# Design review: a nanobody against a Flavobacterium DUF86 protein

The target is a DUF86 domain-containing protein from Flavobacterium.

Target sequence: MAKSFAHCKAIGVKENYDFAETEAYDALIIKLTRNSDVFFQQIVKGYFKLKGEDHLFFIDRLNLLEKIGVIDSADALMELKSFRNQAVHEYSAVAFQELYEEAVQLTPFFQKTVSDFTNYLKREGAL

Starting nanobody sequence: EVQLVESGGGQVETGGSLRLSCQASGSILDFKYMAWFRQRPGKEREFVATILRGAGFTTYGSSVKGRFTISRDNAKSTVYLQMNSLKPEDTAVYYCYAFKRGGKSWGQGTQVTVSS

Backbone model:
Amino acid sequence: MAKSFAHCKAIGVKENYDFAETEAYDALIIKLTRNSDVFFQQIVKGYFKLKGEDHLFFIDRLNLLEKIGVIDSADALMELKSFRNQAVHEYSAVAFQELYEEAVQLTPFFQKTVSDFTNYLKREGAL
Amino acid sequence: EVQLVESGGGQVETGGSLRLSCQASGSILDFKYMAWFRQRPGKEREFVATILRGAGFTTYGSSVKGRFTISRDNAKSTVYLQMNSLKPEDTAVYYCYAFKRGGKSWGQGTQVTVSS
């Protein structure tokens, strides 16, 4: 994901993209979507299962993690989930290009969130 | 649509500082992120800094990281760019940008000139 992000950051935000630029952004979106699904469905969900809190709704899990200071923003992670849902269903080329902008902006936030939560898990002995 | 008005540009010597402001006509929390871009002479517009909605996560272009700081005041609907340790290569028109799906807004730009 880091190489795809660096590539897309170098392309930047444009009104029109050539074929190679489109492929680079599509790859970033796929990787961001896949990695966020793993994070939410396996890592975060697994943590709450170990704590006996498997019954919490997704937003409640994120709000709790923000409240105890292990992630920066539950709302921004909800934006990432919204981005993932939109990326699966978007057919409009113009609206899909807006996902390119979101992917570039969300990627560094997601990477920091994963790092912070992983470090927390290490401190707690859950890894 | 939301209008963005930049201010705070001007001329400053190398090593100096400037603070840019971007006043929005509506709530900046309606946008997924606010950003600063710049266009240097003879160059395409390039990314400078971003601040996300929510907790205000920030990201910087490699050429300005450590020298520039983006911040905001949600109550005043204003985004700032503090520019320190300015260099001649920072000479550009600086644009404020606000993004949401189906709605992008650009400011008119403010000139920053860094003299030797």

The site is mostly helical. It runs from the target's acidic Glu79, Glu98, Glu101 and Glu102, past Gln105, to a more hydrophobic patch at Pro108 and Phe109.

Every structure and outcome here is a model prediction, with none measured by experiment. All replacements are in the binder, and numbering is sequential along each chain, not by an antibody scheme.

## 1. Tyr33 to Phe

In CDR1, Tyr33 hydrogen-bonds to target Glu101 and rests against Gln105. Of the starting design and the Phe variant, the better predicted binder is the variant, which becomes the current lead.

Phe33 lies against both target residues. The ring probably supplies the useful contact, while the hydroxyl may not repay the cost of shedding water.

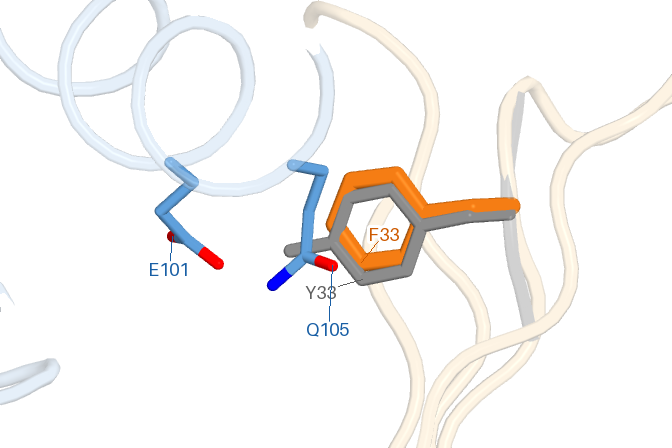
Tyr33 to Phe beside target Glu101 and Gln105, with the old side chain gray, the new one orange and target residues blue. Here and below, any dashes link polar atoms that lie close in one sampled model; some don't hold up in repeat predictions, and the text doesn't count them.

## 2. Lys32 to Tyr and Leu52 to Tyr

Lys32 forms a salt bridge with target Glu79, and Leu52 in CDR2 touches target Gln105 and Phe109. The predicted verdict on binding is much worse.

No reliable pose emerges. Either the lost charge pair or crowding by the rings could be responsible.

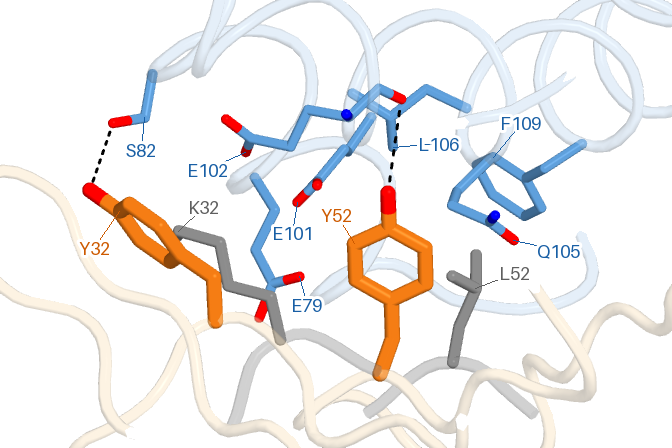
Lys32 to Tyr and Leu52 to Tyr, with target Glu79, Gln105 and Phe109.

## 3. Lys32 to Gln and Arg53 to Asp

Both original residues form salt bridges with target Glu79. Replacing them appears to impair predicted binding severely.

The model cannot place this variant with confidence. Removing two positive charges and adding a negative one plausibly suits the acidic surface poorly.

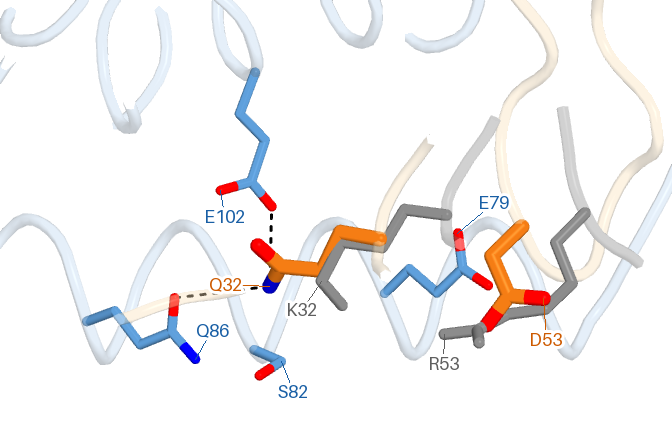
Lys32 to Gln and Arg53 to Asp, with target Glu79 and Glu102.

## 4. Phe33 to Asn and Lys104 to Ala

Phe33 covers target Glu101 and Gln105, while Lys104 in CDR3 pairs with that same glutamate. When both replacements are introduced, the modelled complex is far weaker.

Its geometry is uncertain. Losing a ring and a salt bridge around one target residue may explain the drop, though their shares are unknown.

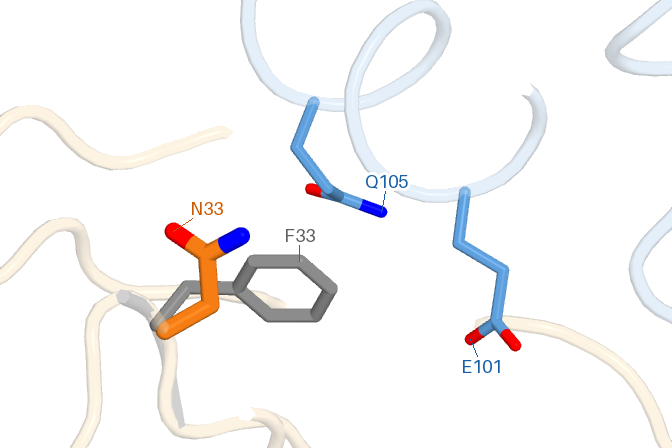
Phe33 to Asn, overlaid on the current lead's pose, with target Glu101 and Gln105.

## 5. Arg53 to Thr and Gly54 to Ala

In CDR2, Arg53 pairs with target Glu79, and Gly54 has no stable contact. The variant is predicted to outperform the current lead, and both replacements carry forward.

Thr53 makes no lasting contact, but Ala54 meets target Asp75 and Ala76 and forms a backbone hydrogen bond with Ser73. Binder Ala55 also reaches target Phe109. A closer-fitting loop seems to outweigh the lost salt bridge.

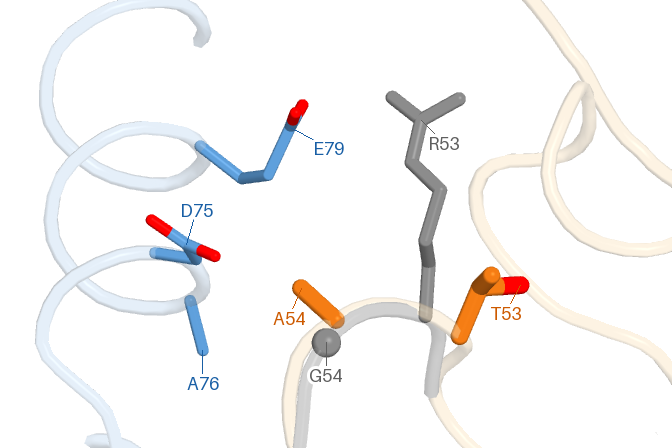
Arg53 to Thr and Gly54 to Ala, with target Asp75, Ala76 and Glu79.

## 6. Phe33 to Tyr and Ala54 to Gly

Phe33 touches target Glu101 and Gln105, and Ala54 engages target Ser73, Asp75 and Ala76. This double reversion is expected to associate less readily than the current lead.

Tyr33 regains its hydrogen bond, and polar contacts appear elsewhere. However, Gly54 loses its hold and binder Ala55 leaves target Phe109, suggesting that the polar gains do not make up for looser packing.

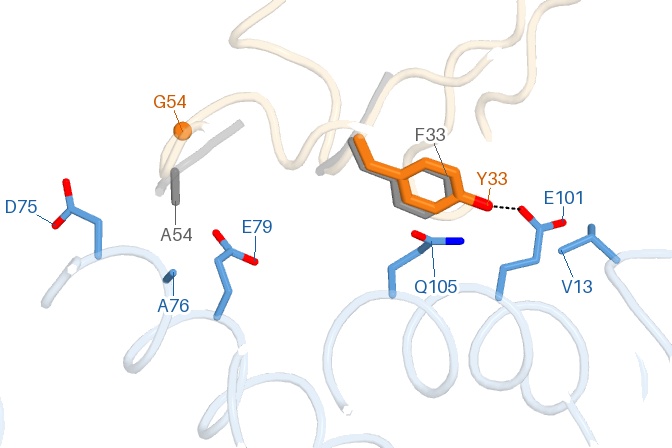
Phe33 to Tyr and Ala54 to Gly, with target Asp75, Ala76, Glu101 and Gln105.

## 7. Phe99 to Trp

In CDR3, Phe99 lies across target Glu98, Glu101 and Glu102. Between the variant and the current lead, neither is the clearly better predicted binder, so Phe stays.

Trp99 adds a hydrogen bond to target Glu101 but leaves Glu98, and binder Arg101 stops packing against target Glu102. These changes may cancel.

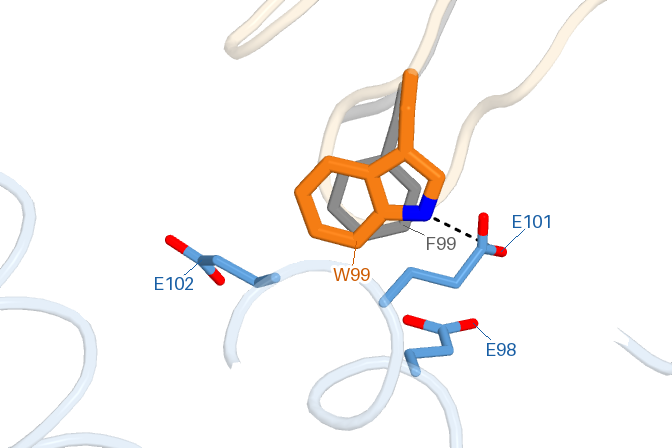
Phe99 to Trp, with target Glu98, Glu101 and Glu102.

## 8. Phe57 to Met

In CDR2, Phe57 sits against target Pro108, Phe109 and Lys112. Computed binding worsens with Met.

Met57 reaches the same residues, although binder Arg101 loses its packing with target Glu102. A flexible chain probably fits this patch less well than a flat ring.

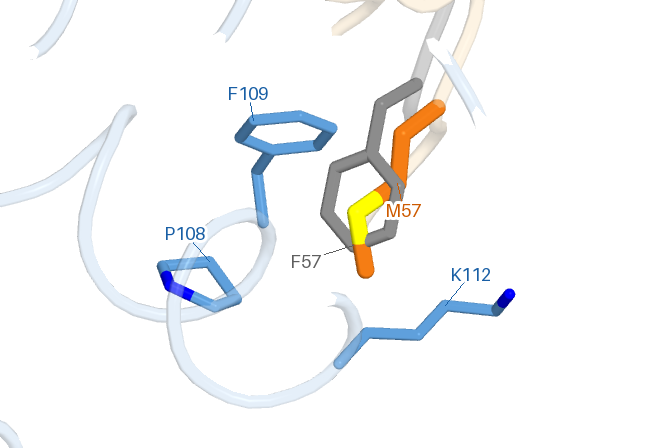
Phe57 to Met, with target Pro108, Phe109 and Lys112.

## 9. Thr50 to His and Gly103 to Asn

Thr50 contacts and hydrogen-bonds to target Gln105, while Gly103 only grazes target Glu98. The pair appears to harm predicted binding greatly.

There is no dependable pose to explain why. His may be too bulky, or Asn may disturb the CDR3 backbone.

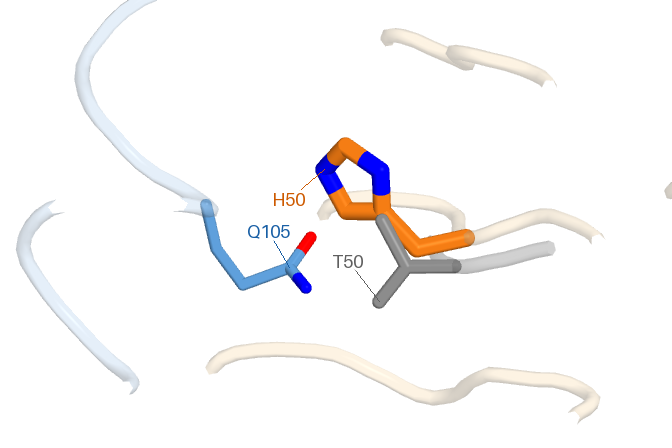
Thr50 to His, with target Gln105.

## 10. Phe57 to Leu

Leu replaces the ring that covers target Pro108, Phe109 and Lys112. With it in place, the predicted complex is far weaker.

The binder finds no convincing placement. Taken with the Met result, this suggests that hydrophobicity alone is insufficient here.

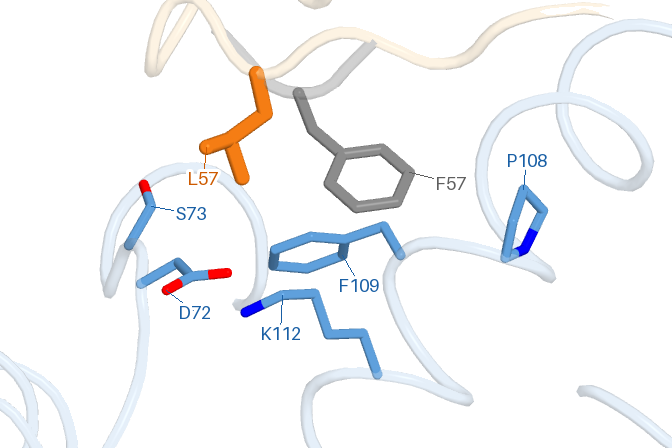
Phe57 to Leu, with target Pro108, Phe109 and Lys112.

## 11. Phe57 to Asn and Thr59 to Phe

Phe57 occupies that same patch, and Thr59 just brushes target Pro108. In the model, the variant falls far short of the current lead.

Asn57 hydrogen-bonds to target Asp72, while Phe59 takes over target Pro108 and Phe109. Binder Ala54 and Arg101 each lose some packing. A ring supplied from position 59 apparently cannot stand in for Phe57 in this pairing.

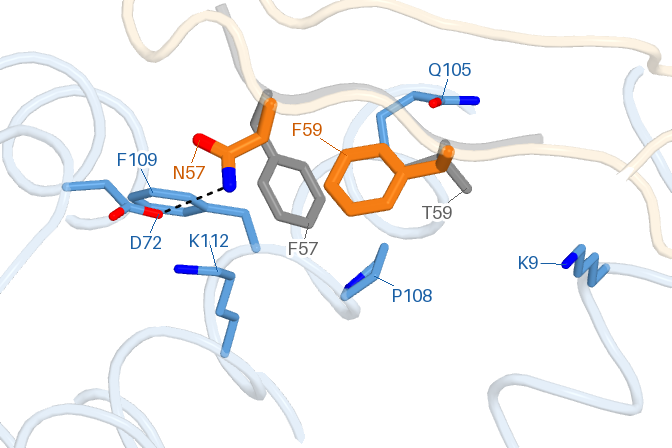
Phe57 to Asn and Thr59 to Phe, with target Asp72, Pro108 and Phe109.

## 12. Ala55 to Gly

Ala55 leans on target Phe109. The Gly variant is predicted to associate more readily and becomes the current lead.

Gly55 only skims target Ser73, but binder Thr59 now settles against target Pro108. Glycine's backbone freedom may let CDR2 seat better.

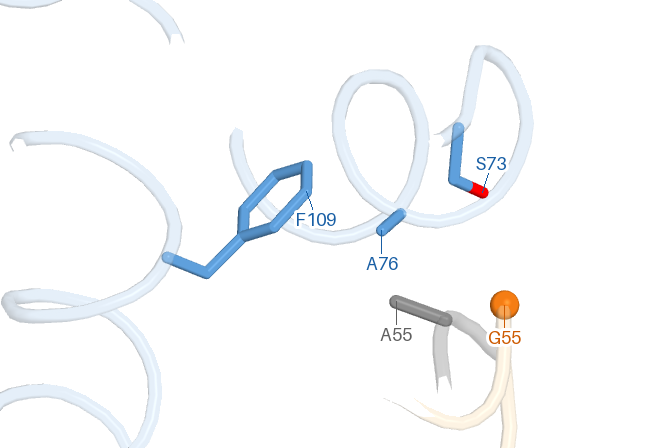
Ala55 to Gly, with target Ser73, Ala76 and Phe109.

## 13. Phe57 to Trp and Phe99 to Pro

Phe57 contacts target Pro108, Phe109 and Lys112, and Phe99 spans target Glu98, Glu101 and Glu102. Of the two designs, the current lead is the better predicted binder.

Trp57 keeps the patch and adds a hydrogen bond to target Asp72, but Pro99 hardly reaches the target. Binder Leu52 and Ala54 lose packing as Tyr97 and Arg101 gain contacts. Either replacement could be shifting the fit.

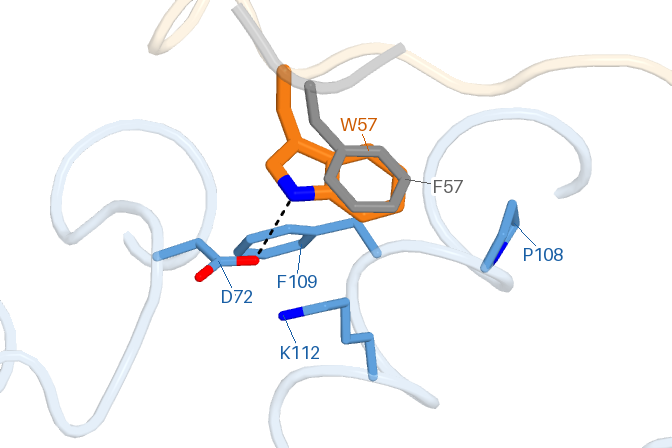
Phe57 to Trp, with target Asp72, Pro108, Phe109 and Lys112.

## 14. Tyr97 to Glu and Phe99 to Trp

Tyr97 touches and hydrogen-bonds to target Glu101, one of the glutamates beneath binder Phe99. The computed verdict is improved binding, and both replacements carry forward.

Trp99 rests on target Glu101 and Glu102, and binder Arg101 gains a hydrogen bond to target Ser82. Glu97 sits near the like charge of target Glu101, so the contacts do not readily explain the gain. Trp99 alone is neutral in variant 7, which hints at a role for Glu97 or the combination.

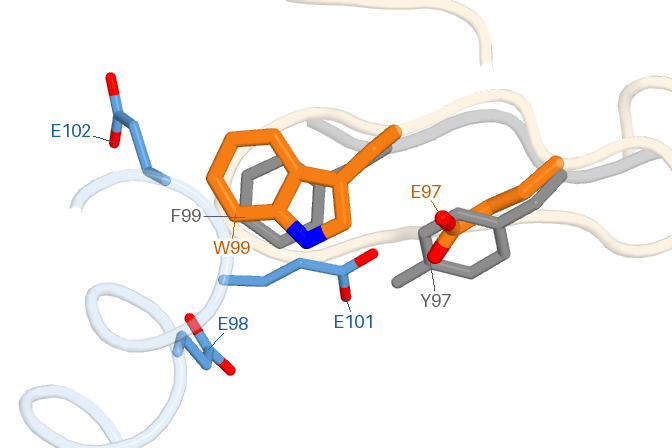
Tyr97 to Glu and Phe99 to Trp, with target Glu98, Glu101 and Glu102.

## 15. Leu52 to Phe

Leu52 nestles against target Phe109. The replacement appears to reduce modelled binding sharply.

Phe52 meets target Gln105 and Leu106 instead, and binder Phe57 loses target Lys112. A ring may be too large here, consistent with the Tyr-containing variant 2.

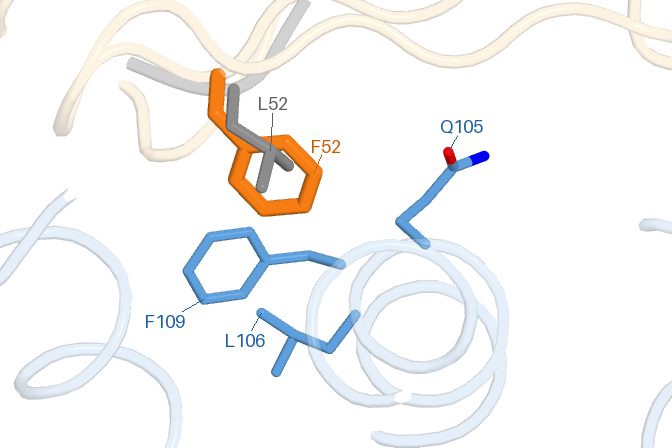
Leu52 to Phe, with target Gln105, Leu106 and Phe109.

## 16. Lys104 to Pro

Lys104 forms a salt bridge with target Glu101. When Pro is introduced, the complex is expected to be much weaker.

No trustworthy pose results. Proline removes the charge, as Ala does in variant 4, and may also distort the backbone.

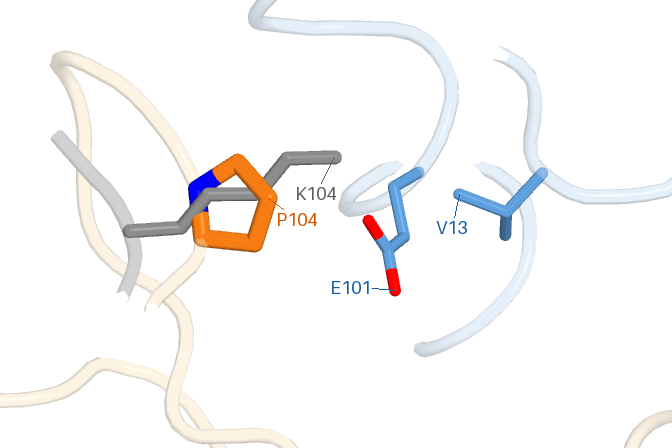
Lys104 to Pro, with target Val13 and Glu101.

## 17. Phe33 to Tyr and Gly55 to Ser

Phe33 lies against target Glu101 and Gln105, and Gly55 lightly touches target Ser73. The variant is predicted to underperform the current lead by a wide margin.

Tyr33 keeps the packing and adds a hydrogen bond to target Glu101, while Ser55 makes only glancing contacts. Nothing in these accounts for so large a drop, though both replacements remove residues favored individually in variants 1 and 12.

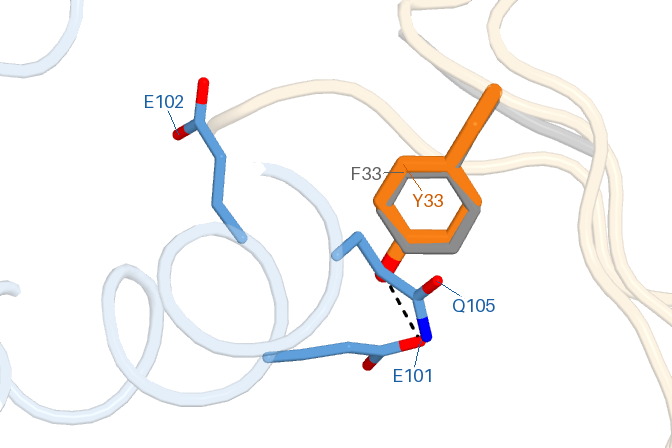
Phe33 to Tyr, with target Glu101, Glu102 and Gln105.

## The resulting design

Variant 14 is the best overall, with a confidently modelled interface and far better predicted binding than the start. It carries Tyr33 to Phe, Arg53 to Thr, Gly54 to Ala, Ala55 to Gly, Tyr97 to Glu and Phe99 to Trp.

Final sequence: EVQLVESGGGQVETGGSLRLSCQASGSILDFKFMAWFRQRPGKEREFVATILTAGGFTTYGSSVKGRFTISRDNAKSTVYLQMNSLKPEDTAVYYCEAWKRGGKSWGQGTQVTVSS

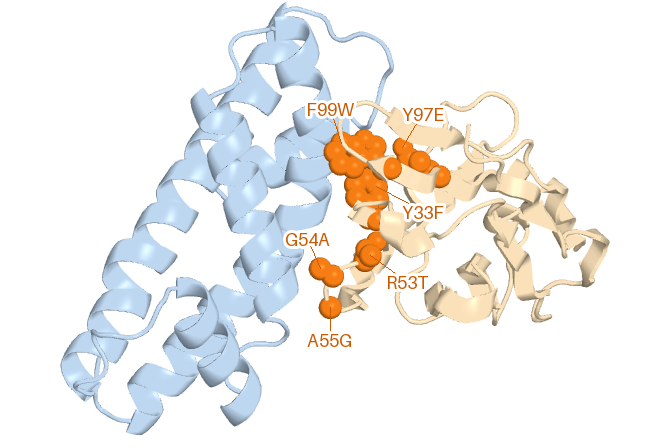
The whole final complex, with the target pale blue, the binder pale orange and side chains that differ from the start as orange spheres.

## What this target wants from a binder

Along the acidic surface, the predictions favor positive side chains: binder Lys32, Arg101 and Lys104 pair with target Glu79, Glu102 and Glu101, respectively. Beside them, they favor Phe at binder position 33 and Phe or Trp at 99, with the small, polar Thr50 hydrogen-bonding to target Gln105. Binder Glu97 has support only alongside Trp99.

Around target Pro108 and Phe109, the preferred binder residues are Leu52 and Phe57. The loop between them does best with the compact Thr53, Ala54 and Gly55, even at the cost of a salt bridge.

The predictions argue against nonaromatic residues at binder position 57, rings at 52 and proline at 104. Variants lacking Lys32 or Thr50 also fare poorly, though neither loss is tested alone. An added hydrogen bond is no assurance of better predicted binding, especially when packing is lost elsewhere.